# Side-chain replacements in a minibinder against a Paenibacillus peptidase A2 domain

A tyrosine in one of the target's loops lies against both interface helices of a 94-residue minibinder. The target is a peptidase A2 domain-containing protein from Paenibacillus. Nothing here is measured: all structures and effects on binding are computed.

Target sequence: MKIAYDGQLLTTDISVCYQGRTLQIKDIIIDTGSSRTVFSPDVLEEIGVTYENGDPVYEAYGVGGTVPFYTKVMDQIEIDALRIENVEIDVGILPKSHKGLLGLDILKTYGFTVDMEKLELRRPSATTSPT

Starting binder sequence: SSIDPNNGFAKKRMLATFLVKHAAKRGPEKAHKYLKTVADSALDAARKGEPAEKVIDFLLEVLPYFSKEDQRLILKLIKAIDNGNPNPKYEIKN

Folding the sequences together gives this model.
Amino acid sequence: MKIAYDGQLLTTDISVCYQGRTLQIKDIIIDTGSSRTVFSPDVLEEIGVTYENGDPVYEAYGVGGTVPFYTKVMDQIEIDALRIENVEIDVGILPKSHKGLLGLDILKTYGFTVDMEKLELRRPSATTSPT
Amino acid sequence: SSIDPNNGFAKKRMLATFLVKHAAKRGPEKAHKYLKTVADSALDAARKGEPAEKVIDFLLEVLPYFSKEDQRLILKLIKAIDNGNPNPKYEIKN
């Protein structure tokens, strides 16, 4: 799938589904420096995602200290042709009003390659069936 | 049932306070979407035996970021918890 370069960051669009409501989120940062995929609470509000008592809470460490996140299970995430069902993602406030980070929890697990020359996000063929 | 060690009241308080403060930067009415979670978290903590003083400190910490109308609910929760009632009747308008 094609990705964008805005002069500072590589970005892609991701569709999320939660409780029957779907949202395409533009300009998600492809971040090999993040262990977790994170979406802004401001963006996910459109499909009814909110912090609820009982949601798991984490602290993430970065430049400038710790930031709290909570975890939600999305019904589906779609990245080009890849559909991931019942997927755990984090929700938390990101600097500069960024909409989200696509992290190693997805990039590594599904074998994505980031092609900087062609500006592509690729993975091994999904049509290969196990025997 | 299981209790996730990362879901202790201190971490829930920190996240709820952070989200409320973030929303309130655009006006106290924007924090309203977290009012239910604040109430649920406070009352759940009280029911599970968290000292009333700590639960009230949480509610007082978030109080100034809510609208005047929502502050009335939070003050009702503080009073109920201070009186040893973790199950007050209340309603949150959408």

That tyrosine is target Y51. Binder helix 1 meets it through L15 and L19, and helix 2 through residues including T37. Nearby, binder H22, R26 and K33 face an acidic patch formed by target D42 and E45. Every replacement is in the binder, and each mutant is compared with the parent, the best design so far.

## Helix 2 and the tyrosine loop

Mutant T37A has a far higher predicted affinity than the parent. The threonine hydrogen-bonds to the backbone of target Y51 and rests against target Y51 and E52. Alanine gives up the bond but keeps the packing, and the backbone of binder K33 gains a hydrogen bond to target T50. The smaller side chain probably lets helix 2 settle more comfortably against the loop. T37A is carried forward.

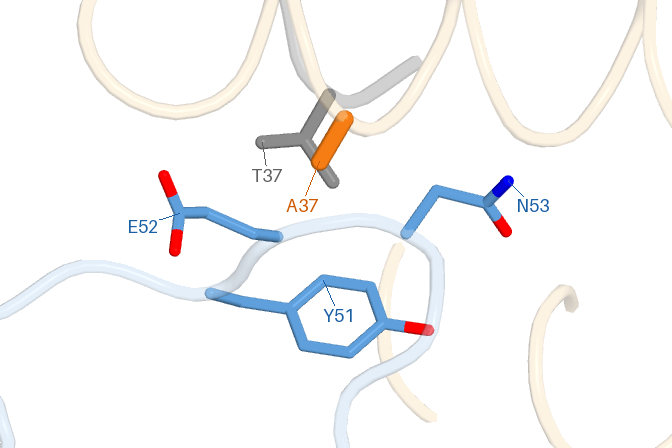
T37A beside target Y51, E52 and N53, with the old side chain in gray, the new one in orange and target residues in blue. These views use one predicted model apiece and draw its polar contacts as dashes; only those that persist from model to model count as bonds in the text.

With N6H and Y34F, the binder's modelled hold on the target loosens sharply. In the binder's N-terminal loop, N6 has no steady partner, whereas histidine reaches target Y58. On helix 2, either ring at position 34 lies against target Y51. These contacts do not explain the loss, and the parent stays.

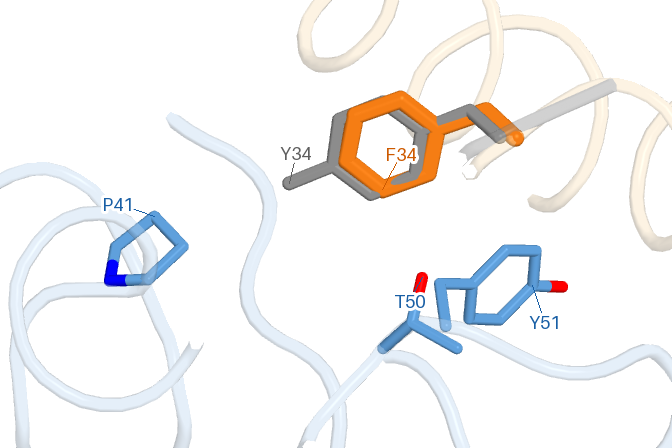
Y34F with target P41, T50 and Y51.

## The N-terminal loop and the acidic patch

The affinity predicted for N6I, N7M and R26Y together trails the parent's by a wide margin. Binder positions 6 and 7 make no lasting contact before or after. On helix 1, R26 forms salt bridges with target D42 and E45, and tyrosine puts no contact in their place. The lost charge pairing is a plausible cause, though the loop replacements may contribute.

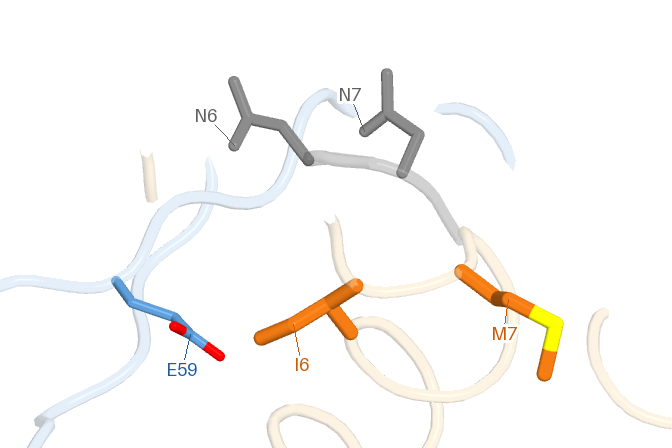
N6I and N7M near target E59, with the parent laid onto the mutant's pose.

Mutant R26K has about the same computed affinity as the parent. Lysine only grazes target D42, so the arginine's salt bridges go at little apparent cost. A positive charge near the acidic patch may be enough, even without close pairing. The parent keeps R26.

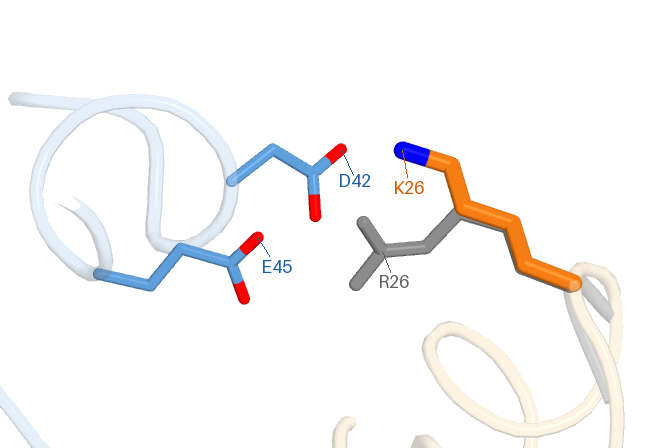
R26K with target D42 and E45.

## Helix 1 and its preceding loop on the target's strands

With L15W, the predicted hold on the target loosens greatly. The leucine nestles among target Y51, V57, P68, F69 and Y70. The mutant cannot be placed reliably on the target, so its contacts are unknown. The likely reading is that an indole is too large for this hydrophobic pocket, and leucine stays.

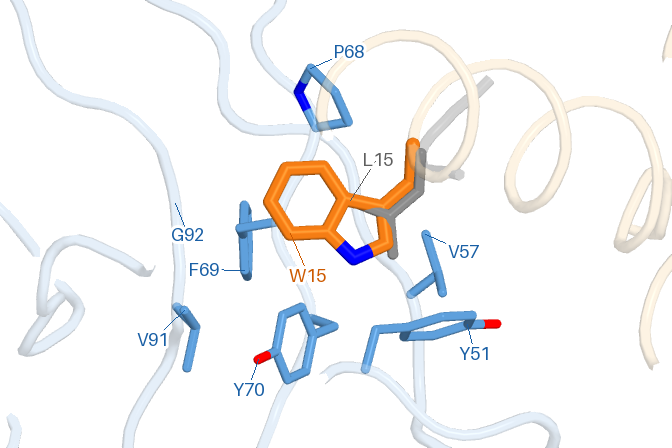
L15W among target Y51, V57, P68, F69 and Y70.

The computed affinity with N7D and F18W roughly equals the parent's. Binder position 7 remains out of steady contact, and tryptophan covers the same target residues as phenylalanine: V67, P68 and I93. Binder K11 also comes to lie against target E59. Position 18 seems to have room for a larger ring without profiting from it. Neither replacement is kept.

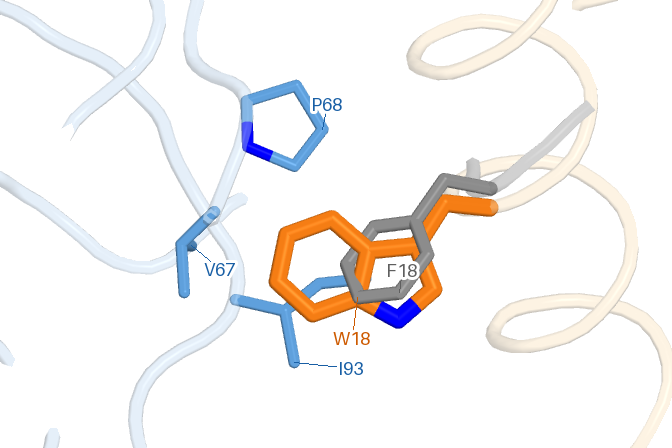
F18W with target V67, P68 and I93.

The mutant combining M14Y, F18W and H22V has a lower predicted affinity than the parent. Tyrosine keeps the methionine's contacts with target E59 and P68 and adds a hydrogen bond to the backbone of target T66, while tryptophan loses target V67. Valine still touches target I93 but cannot make the histidine's hydrogen bond to target D42. That loss may outweigh the gains, which include a salt bridge from binder K33 to target D42, but it is not tested alone.

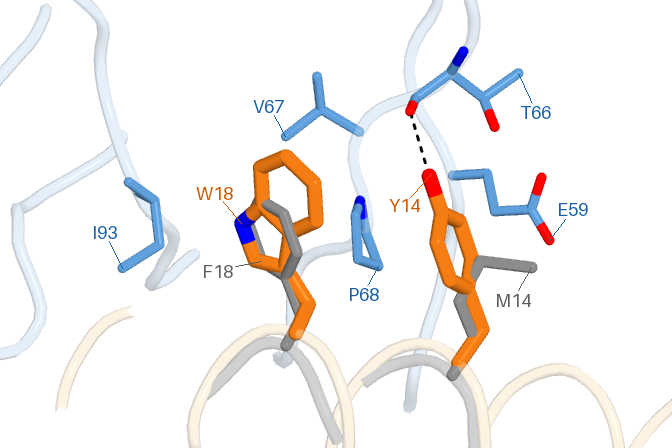
M14Y and F18W with target E59, T66, V67, P68 and I93.

With N7W, the modelled grip loosens. The parent's asparagine has no steady contact, whereas tryptophan lies against target V57 and Y58 and hydrogen-bonds to the V57 backbone. The added contacts do not account for the decline, and N7 stays.

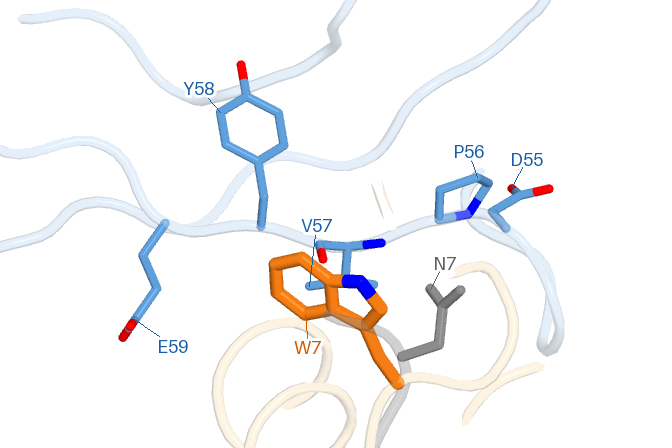
N7W beside the target stretch from D55 to E59.

## Helix 2 between the acidic patch and the tyrosine loop

The affinity expected from R26M, K33E and A37R falls far below the parent's. No dependable bound arrangement emerges for this mutant. In the parent, R26 pairs with target D42 and E45, K33 pairs with target E45, and A37 sits against target Y51 and E52. The replacements remove two positive charges, bring a carboxylate toward the acidic patch and put a long side chain where a methyl group fits. Repulsion and crowding are both plausible, and they cannot be separated here.

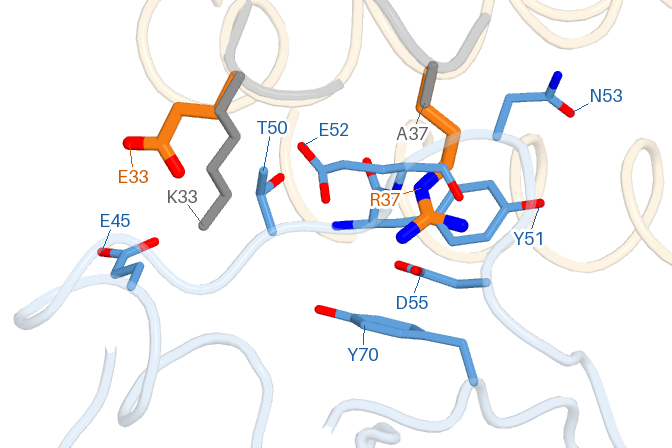
K33E and A37R laid onto the parent's pose, near target E45, T50, Y51, E52 and N53.

Mutant K33L with S41V has a far higher computed affinity than the parent. Leucine packs against target E45, while the lysine's salt bridge to that residue and its backbone hydrogen bond to target T50 are lost. Valine likewise trades the serine's hydrogen bond to target N53 for packing. Binder Y34 now also leans on target E45 and T50, and binder R26 on target D42. Exposed polar bonds compete with water, so a snugger fit may be worth more here. Both replacements are carried forward and share the credit.

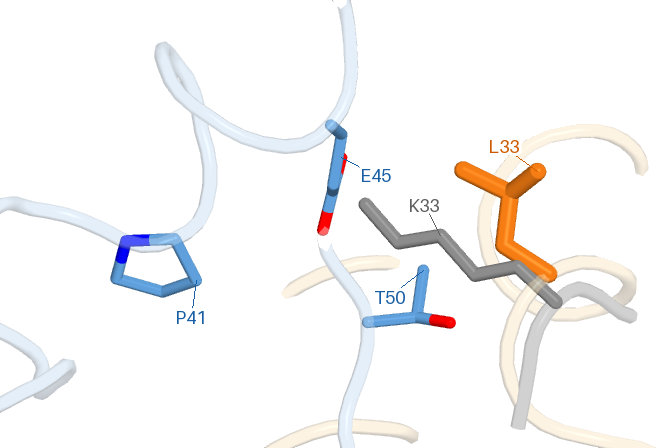
K33L with target P41, E45 and T50.

## The hydrophobic face of helix 1

With L15V, H22I and K30N, the predicted hold weakens greatly. Valine keeps target Y51, V57 and Y70 but no longer reaches target P68, although binder A16 gains contact with target Y51. Isoleucine retains target I93 and loses the histidine's hydrogen bond and packing with target D42, which binder R26 also releases. On helix 2, position 30 loses a glancing contact with target E45. Disengagement from the acidic patch is a likely contributor.

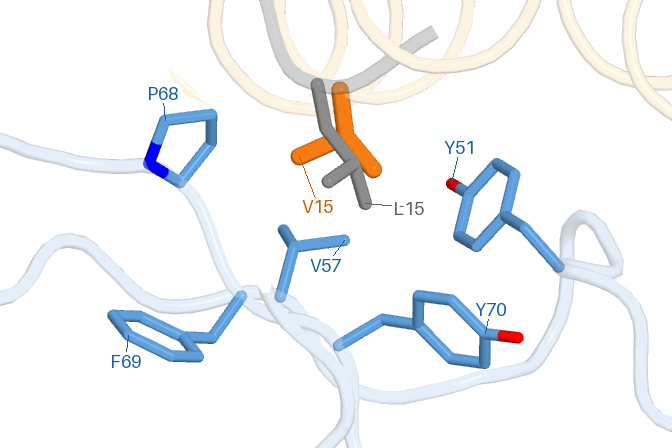
L15V among target Y51, V57, P68, F69 and Y70.

The modelled affinity of F18A about matches the parent's. Phenylalanine covers target V67, P68 and I93, whereas alanine only brushes the last two. The ring apparently adds little net binding despite its contacts. The parent is unchanged.

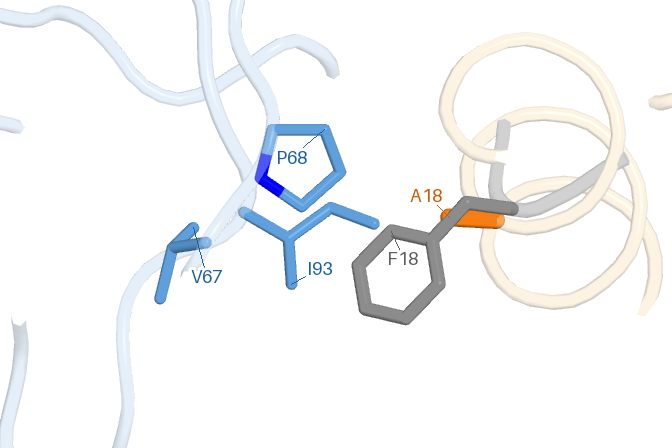
F18A with target V67, P68 and I93.

Mutant M14F with L15V is similar to the parent in predicted affinity. Phenylalanine keeps target E59 and P68 and adds target T66. This time valine preserves the leucine's contacts with target Y51, V57, P68 and Y70, and binder A16 again meets target Y51. Unless M14F masks a cost, the pocket accepts valine, which points toward H22I or K30N in the earlier triple mutant. Neither replacement is kept.

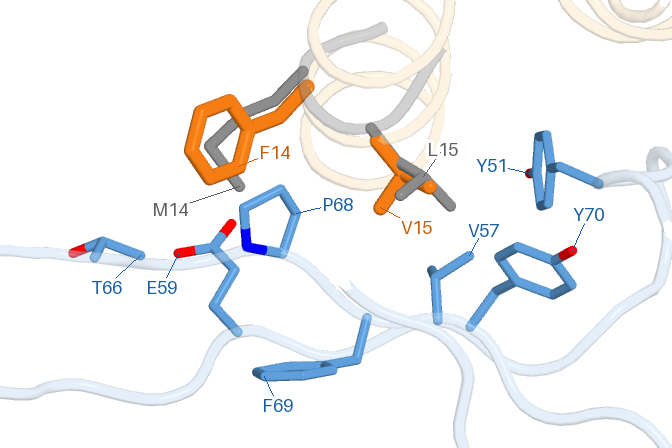
M14F and L15V with target Y51, V57, E59, T66, P68, F69 and Y70.

## The N-terminal strand and helix 1

With D4R, K11G and F18L, the computed hold tightens. On the binder's first strand, D4 has no steady partner, while arginine lies against target Y61 and makes a backbone-to-backbone hydrogen bond with target E59. Binder S2 pairs its backbone with that of target Y61, and binder I3 meets target R36 and Y58. On helix 1, glycine gives up the lysine's contact with target E59 and just grazes target V57, and leucine keeps only target P68. The gain plausibly comes from the strand docking along the target's own, though no single replacement can be credited. All three are carried forward.

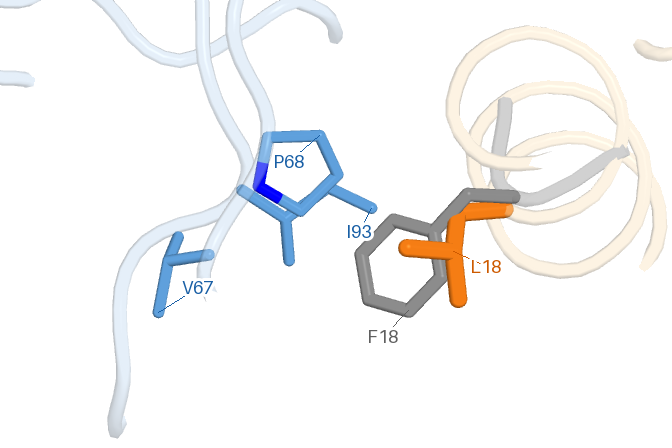
F18L with target V67, P68 and I93.

## The middle of helix 2 and the N-terminal segment

The predicted affinity with N7F and Y34M trails the parent's. In this parent, N7 hydrogen-bonds to the backbone of target V57, and phenylalanine exchanges that bond for packing along target P56, V57 and Y58. Binder Y34 hydrogen-bonds to target E45 and lies against target E45, T50 and Y51, of which methionine keeps only Y51. Either lost bond could matter, and new contacts from binder L19 to target I93 and binder K30 to target E45 seem not to compensate.

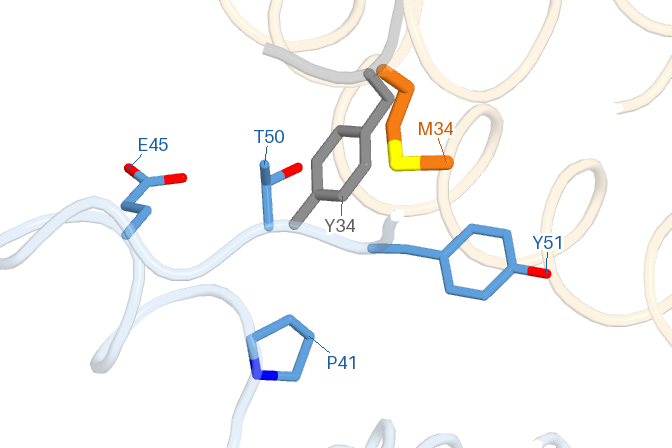
Y34M with target P41, E45, T50 and Y51.

The mutant carrying S1F, Y34Q and D40H has a lower modelled affinity than the parent. Either residue at binder position 1 only skims target Y61 and G62. Glutamine reduces the tyrosine's contacts to a light touch on target Y51, and histidine scarcely reaches target N53, where the aspartate packs. Elsewhere, binder L18, K30 and D44 gain contacts with target I93, E45 and N53, respectively. Loss of the tyrosine is a reasonable but unproven explanation, and the parent stays.

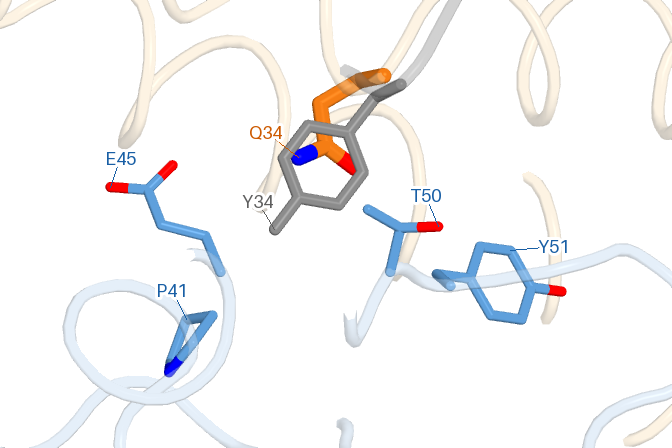
Y34Q with target P41, E45, T50 and Y51.

## The whole interface

The best design carries D4R, K11G, F18L, K33L, T37A and S41V. Its predicted binding is far better than the starting design's, and its interface is modelled with confidence.

Final binder sequence: SSIRPNNGFAGKRMLATLLVKHAAKRGPEKAHLYLKAVADVALDAARKGEPAEKVIDFLLEVLPYFSKEDQRLILKLIKAIDNGNPNPKYEIKN

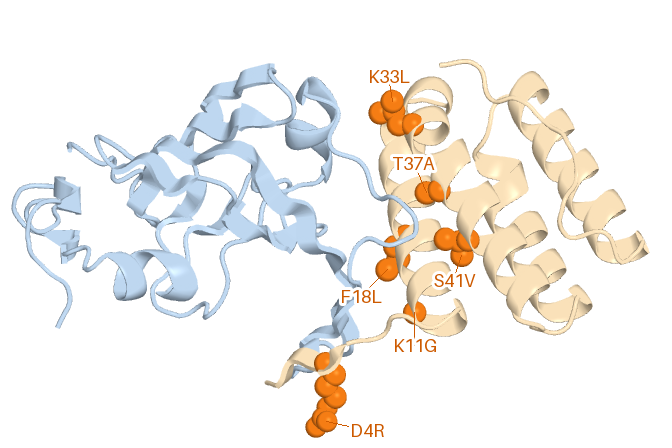
The final complex, with the target in pale blue, the binder in pale orange and the side chains that differ from the start as orange spheres.

The predictions favor a binder that closes around target Y51. Binder position 15 suits a moderate aliphatic side chain in the pocket of target Y51, V57, P68, F69 and Y70, with binder L19 alongside. On helix 2, they favor alanine at 37 and, as a pair, leucine at 33 and valine at 41. Binder position 18 is permissive, with alanine faring about as well as phenylalanine.

At target D42 and E45, the favored arrangement keeps binder H22 and Y34 as hydrogen-bond partners and a positive side chain at 26. Every mutant lacking one of these is predicted to bind more weakly, although each also carries other replacements. The models also favor an N-terminal binder strand that pairs with the backbone of target E59 and Y61, followed by a small polar residue at 7.

The predictions argue against tryptophan at binder positions 7 and 15, and against combining bulk at 37 with a more negative surface facing the acidic patch. Here they tend to reward side chains that fit the available space, and extra contacts alone are no guarantee of a gain.